Engineer: The target is a putative integron gene cassette protein from an uncultured bacterium.

Target sequence: MHFRIEYVGSIRGEGYVFARQVQLGHFDFPENPALGGIPIKPHLSQPRVLLADGSPDLNVFAFHLAMHSDTAKLSVGQVVELSGECA

Starting minibinder sequence: GETLTVRVVDGKLIAEGPEEQAKSMKYILLLLHAESESDEEFAKEVVDYIEEFEKEANIKVYAEVDGEEVSFEEFAKALAEALNQ

Predicted complex (target, then binder):
Amino acid sequence: MHFRIEYVGSIRGEGYVFARQVQLGHFDFPENPALGGIPIKPHLSQPRVLLADGSPDLNVFAFHLAMHSDTAKLSVGQVVELSGECA
Amino acid sequence: GETLTVRVVDGKLIAEGPEEQAKSMKYILLLLHAESESDEEFAKEVVDYIEEFEKEANIKVYAEVDGEEVSFEEFAKALAEALNQ
């Protein structure tokens, strides 16, 4: 599954990425996940980002970087692949 | 100096001020909601984050609900209610 990065930031020394799903449909969150080859934590959030009509946008996700320093390797507008291993 | 206003208007979160700070505030508040286990935890995290943001960014933050200035705690409660719908 590919995602377009909408925001990259940090909170209390933790890096995070908001990204929009490019392909429609279900995806499974893999083992040992990486986003654009960047290791991420095994934790996926779906923040309540709203569409213009006030309904939830179900295609936006928050990813947590394994290493804060990797925030410098990602840019808004970049398309990245969620990859990893099947357990 | 600089000021940032966070609002709940018609059930929507709006942040106004310097572009990067407003964008950061909006995304972080949405993240805190997604990761909090209860409205009480969320409200505490929101108040704590905004107060830290004021100190670290040297910026004054104002909070409003439907056009009325409120405390950060009241803002956080209104935001939780809006986001839980």

Analyst: All structures and effects on binding here are computed from a model's assessment of the interface, not measured.

Engineer: What does S24N do to the binder?

Analyst: It ranks about the same, so Ser24 stays. Serine on the binder's first helix hydrogen-bonds to target Tyr7, and asparagine, also small and polar, makes that bond too.

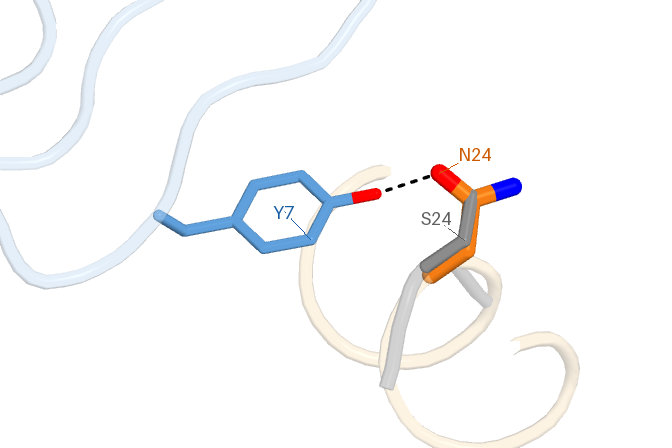
S24N beside target Tyr7, with the old side chain gray, the new one orange and target residues blue. Throughout, dashed lines are the polar contacts of just the one model drawn; some don't hold up in repeat predictions, and the text doesn't count them.

Engineer: What about E68K?

Analyst: The predicted effect is neutral, and the substitution is left out. This loop position has no lasting target contact with either charge. Elsewhere, binder Ser24 settles against target Tyr7, while binder Ile28 leaves target Tyr16.

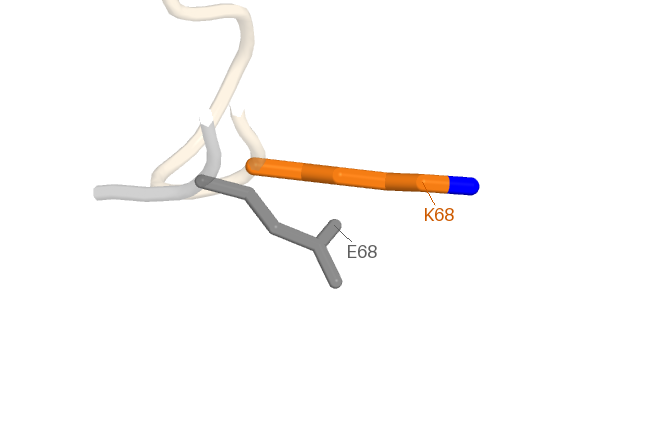
E68K, with no target residue close enough to draw.

Engineer: How does G11A/L32R/L83I fare?

Analyst: It ranks far worse, and the model cannot place it reliably. In the starting binder, loop residue Gly11 makes no regular target contact, Leu32 grazes target Ile11, and Leu83 on the third helix rests against target Arg48 with a backbone hydrogen bond. A charge beside Ile11 could be costly, but the substitutions cannot be separated here.

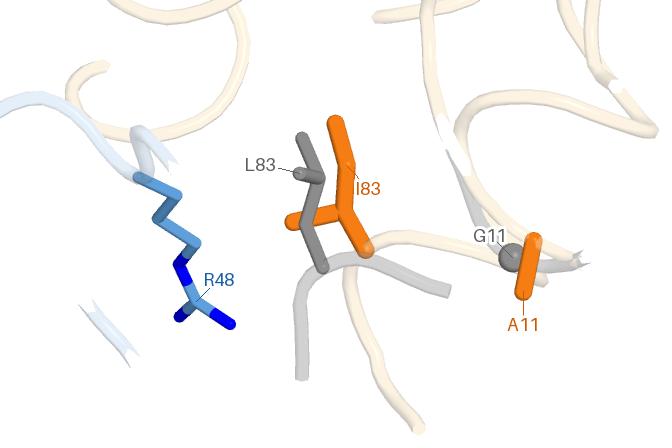
L83I and G11A, with target Arg48.

Engineer: And S24M?

Analyst: That is a poorer predicted binder. Methionine trades the hydrogen bond to target Tyr7 for nonpolar contact. The binder picks up target Glu6 and Leu50, but its Ala34, Tyr49 and Glu52 lose target Pro47, Ile11 and Arg12, respectively. The longer side chain may shift the whole interface.

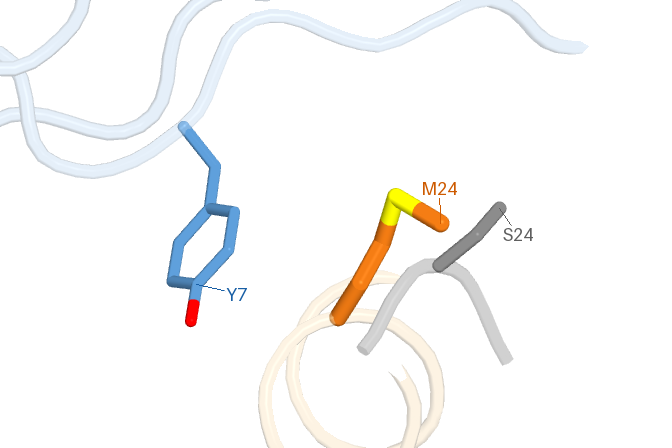
S24M beside target Tyr7.

Engineer: What happens with L31F?

Analyst: It ranks lower, and its position on the target is uncertain. Binder Leu31 lies against the rings of Tyr16 and Phe18 on a target strand. Phenylalanine is hydrophobic too, so its bulk or rigid shape is the likely problem.

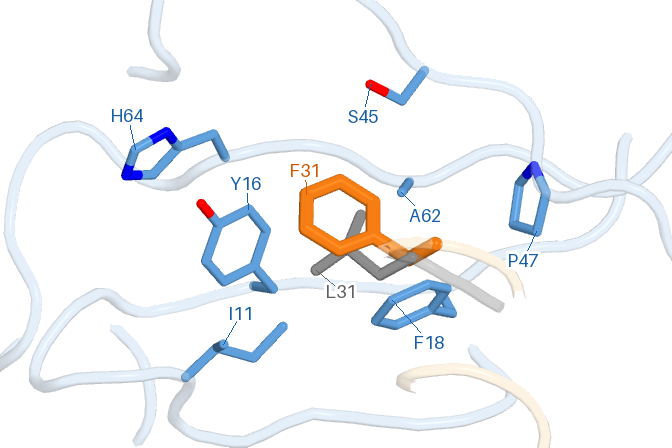
L31F among target residues including Tyr16, Phe18 and His64.

Engineer: How about L30F?

Analyst: It is computed to be unfavorable, with no dependable binding arrangement. Binder Leu30 touches Val49 in a target loop, and an aromatic ring may fit poorly there.

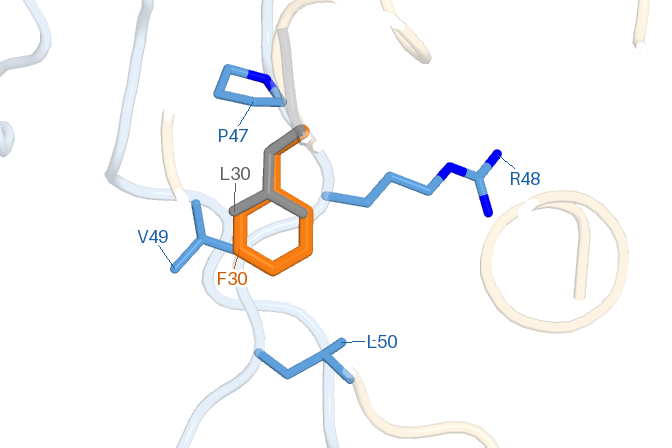
L30F near target Pro47, Arg48, Val49 and Leu50.

Engineer: What does L31F/E52R/L83A give?

Analyst: A much poorer predicted binder, which the model cannot dock with confidence. L31F was already unfavorable alone. E52R replaces the second helix's Glu52, which forms a salt bridge with target Arg12, with a like charge. L83A shortens the side chain that meets target Arg48. Either could add to the loss.

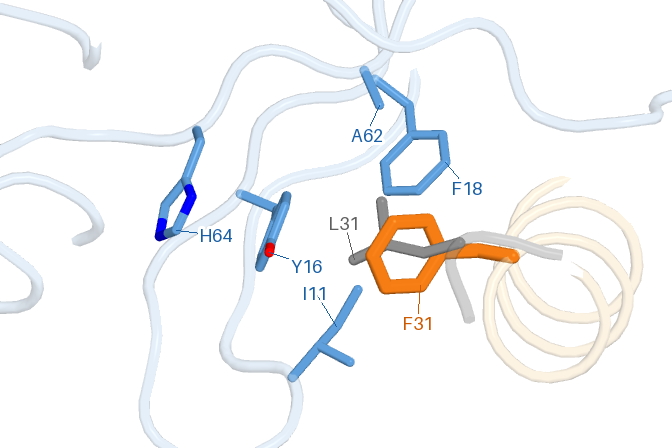
L31F from this candidate, near target Tyr16, Phe18 and His64.

Engineer: And H33K?

Analyst: It ranks worse. Neither side chain at this first-helix position holds a target contact, so the effect seems indirect. Binder Tyr27 gains target Glu6 and Val49, while binder Lys23, Ile28 and Ala34 lose target Tyr7, Tyr16 and Pro47, respectively. The starting sequence remains the best design so far.

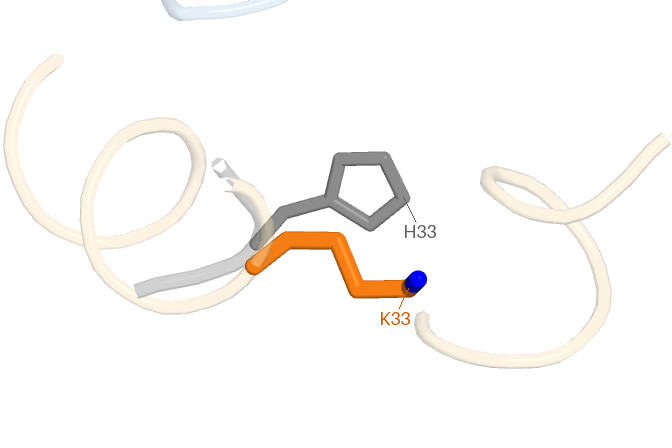
H33K, with no target residue within drawing range.

Engineer: Where does Y27H land?

Analyst: It ranks higher and becomes the best design so far. Histidine keeps tyrosine's contacts with target Tyr7 and Phe18. Binder Leu30 now reaches Phe18 and binder Glu35 lies against target His64, though binder Ser24 loses its hydrogen bond to Tyr7. The smaller ring may let the helix sit more snugly.

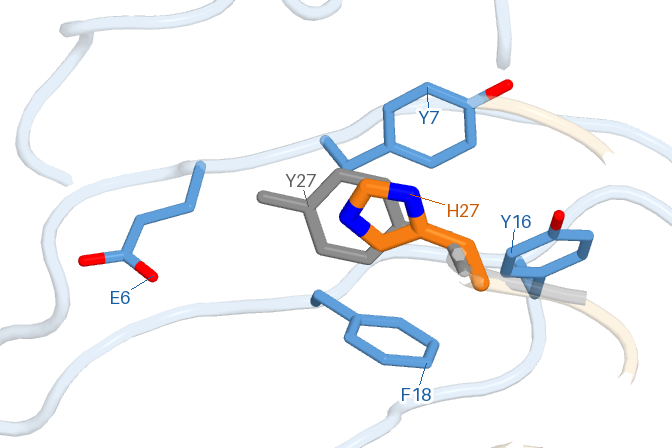
Y27H with target Glu6, Tyr7, Tyr16 and Phe18.

Engineer: Building on that, what about S24I/H27M/E35S?

Analyst: The predicted effect is strongly negative, and no reliable complex emerges. The binder gains a branched side chain at 24, near target Tyr7, and loses the ring at 27. It also loses Glu35, whose hydrogen bonds to target Ser45 and His64 a short serine probably cannot reproduce. No single substitution can be blamed.

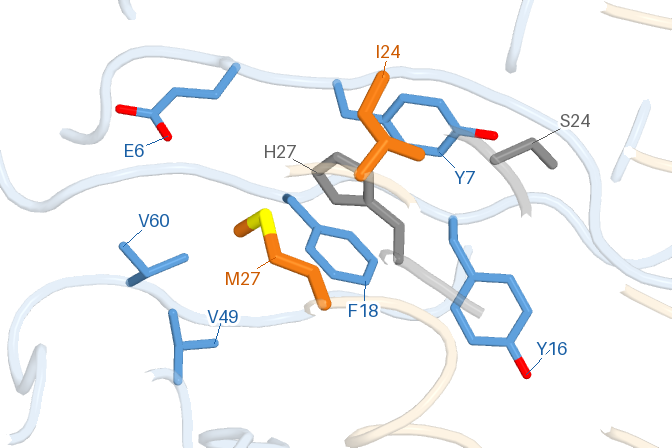
H27M and S24I near target residues including Tyr7, Tyr16 and Phe18.

Engineer: What does A34L do?

Analyst: It ranks far lower, leaving the binder's placement unresolved. Binder Ala34 sets its methyl group against target Pro47, and there is probably too little room for leucine.

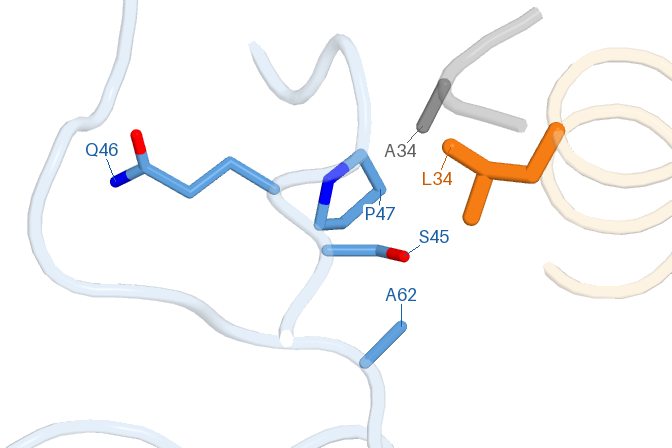
A34L with target Ser45, Gln46, Pro47 and Ala62.

Engineer: How does E16V/E68K/E81K compare?

Analyst: It is a better predicted binder, and all three substitutions carry forward. These positions, on the binder's second strand, a loop and the third helix, make no sustained target contact before or after. Binder His27 gains target Tyr16, while binder Lys23 loses target Tyr7. Valine suits strands and the binder becomes less negative, but the contacts leave the gain unexplained. E68K alone was neutral earlier, and the others are not isolated.

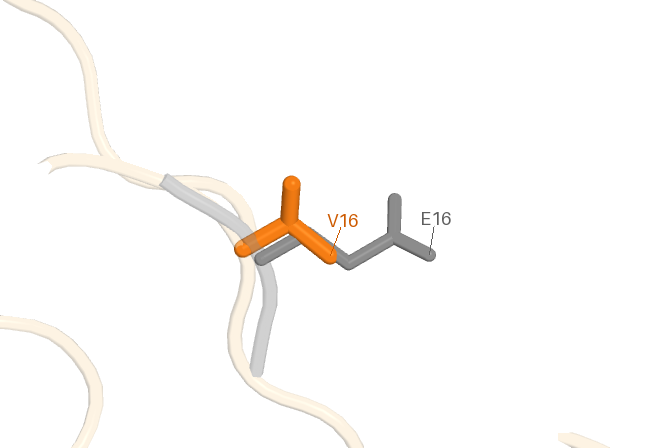
E16V, with no target residue near enough to show.

Engineer: And I14V/E20V/H27F?

Analyst: That candidate ranks much worse, without a trustworthy docked structure. Binder Ile14 is a strand residue with no regular target contact, and Glu20 only brushes target Tyr7. His27 meets target Tyr7, Tyr16 and Phe18, so a larger, nonpolar ring there is a plausible cause, though not an isolated one.

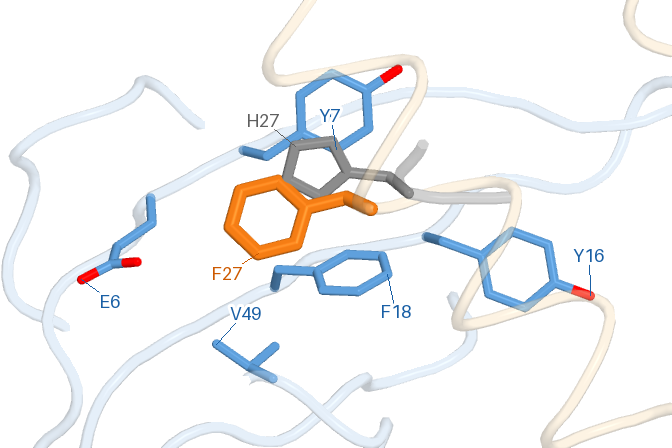
H27F near target residues including Tyr7, Tyr16 and Phe18.

Engineer: What about A34P?

Analyst: It is computed to be highly unfavorable, and the model finds no convincing placement. Proline lacks the backbone hydrogen a helix needs and may distort the binder where alanine meets target Pro47. With the leucine result, this suggests a need for something small and helix-friendly.

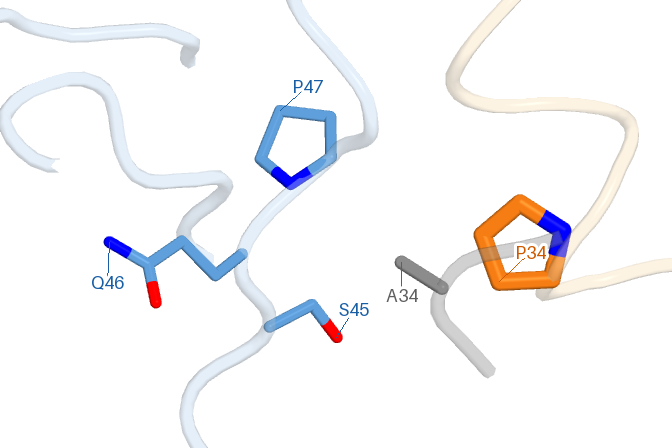
A34P beside target Ser45, Gln46 and Pro47.

Engineer: How does L31N do?

Analyst: It ranks far lower, with no well-defined complex. Binder Leu31 by now contacts target Tyr16, Phe18 and His64. Asparagine would put a polar amide into that aromatic patch. Since phenylalanine also lost ground, both shape and hydrophobicity appear to matter.

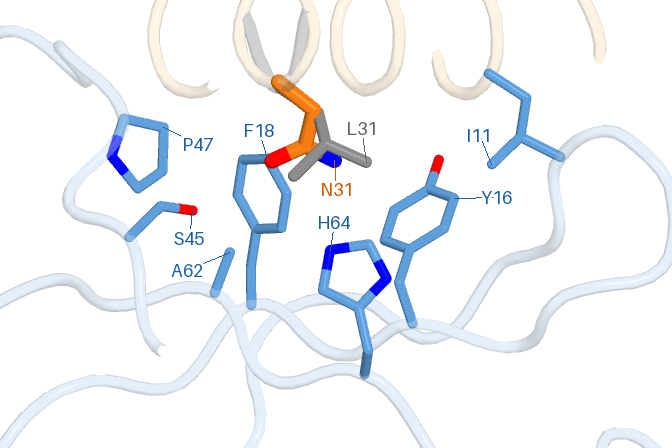
L31N laid onto the earlier design's pose, near target Tyr16, Phe18 and His64.

Engineer: And L83I by itself?

Analyst: The predicted effect is large and negative. Isoleucine keeps both the side-chain contact and the backbone hydrogen bond with target Arg48, so the local contacts do not explain it. Elsewhere, binder His27 loses target Tyr16, and binder Leu30 trades target Phe18 for Arg48. Branching near the backbone may alter how the helices sit.

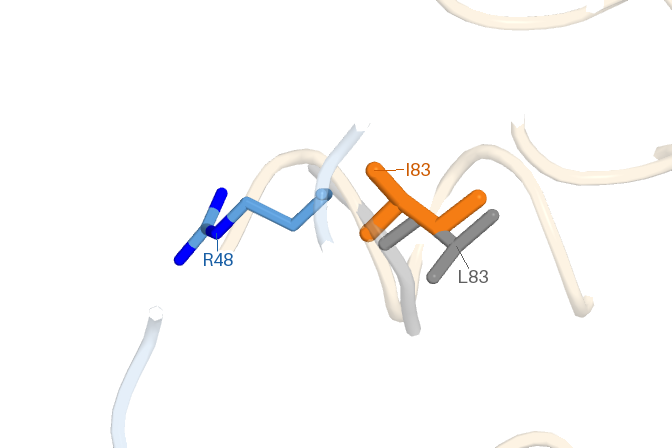
L83I beside target Arg48.

Engineer: What comes of L30S?

Analyst: A far poorer predicted binder. Leucine lay against target Phe18, whereas serine only skims Phe18, Pro47 and Arg48. Binder Ser24 regains its bond to target Tyr7, but binder His27 and Ile28 lose target Tyr16, and binder Leu31 loses target His64. With phenylalanine also unfavorable, a medium-sized aliphatic side chain seems to suit this spot.

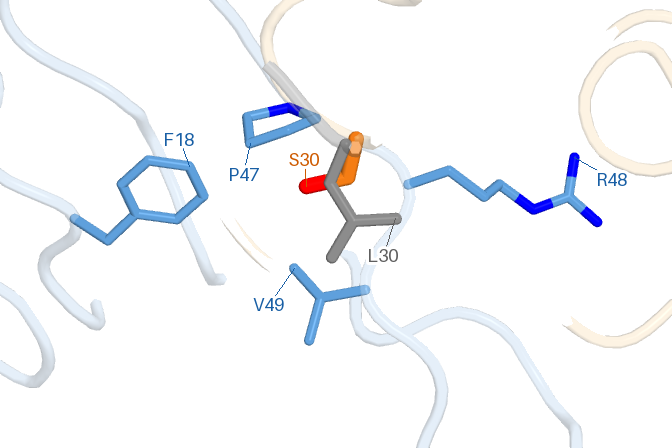
L30S with target Phe18, Pro47, Arg48 and Val49.

Engineer: What about I28D?

Analyst: It ranks better and is now the best design so far. Isoleucine made nonpolar contact with target Ile11 and Tyr16. Aspartate still touches Ile11 and adds hydrogen bonding to Tyr16, including a backbone-mediated bond, while binder Leu32 closes in on Ile11. Those polar partners probably repay the cost of bringing a charge into the interface.

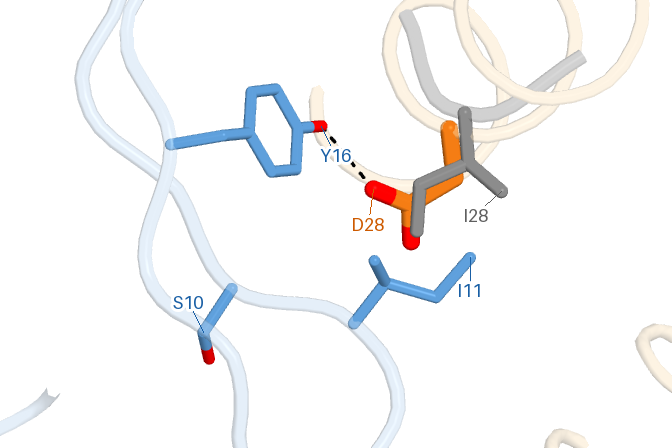
I28D with target Ser10, Ile11 and Tyr16.

Engineer: And S24Q on that background?

Analyst: It ranks much lower, so Ser24 stays. Serine lightly touches target Tyr7 and Tyr16, and glutamine only grazes Tyr7 and Ser10. Binder His27 loses its Tyr16 contact, Asp28 its backbone-mediated bond to Tyr16, and Glu35 its hydrogen bond to target His64. As with methionine, extra length may displace the helix.

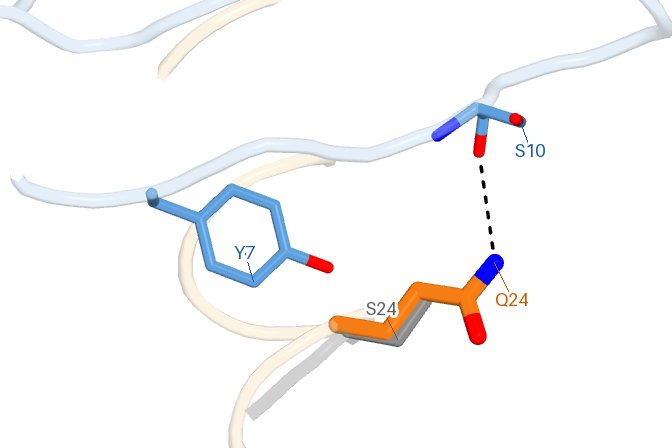
S24Q near target Tyr7 and Ser10.

Engineer: Which design is best overall?

Analyst: The one carrying E16V/Y27H/I28D/E68K/E81K. It ranks far higher than the start, and its interface is predicted with confidence.

Final sequence: GETLTVRVVDGKLIAVGPEEQAKSMKHDLLLLHAESESDEEFAKEVVDYIEEFEKEANIKVYAEVDGKEVSFEEFAKALAKALNQ

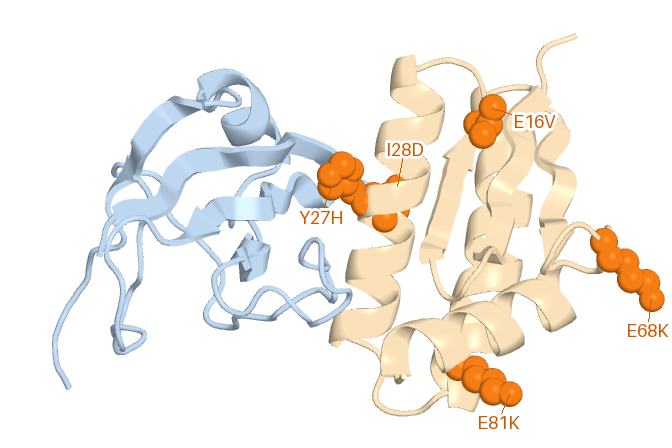
The final complex, with the target pale blue, the binder pale orange and side chains that differ from the start as orange spheres.

Engineer: What does this target want from a binder?

Analyst: The predictions favor a helix fitted closely against target Tyr7, Tyr16 and Phe18. On the binder, that means histidine's compact ring at 27, a hydrogen-bonding aspartate at 28, leucines at 30 and 31, and alanine at 34 against target Pro47. Position 24 does best with a short polar side chain, and Leu83 is preferred to isoleucine beside target Arg48.

Around that core, binder Glu35 hydrogen-bonds to target Ser45 and His64, binder Leu32 and Tyr49 cover target Ile11, and binder Glu45 and Glu52 pair with target Arg12. These contacts look worth keeping, though no single substitution tests them.

The predictions disfavor long side chains at binder position 24, phenylalanine or small polar residues at 30 and 31, leucine or proline at 34, and lysine at 33, even though that position makes no lasting contact with the target.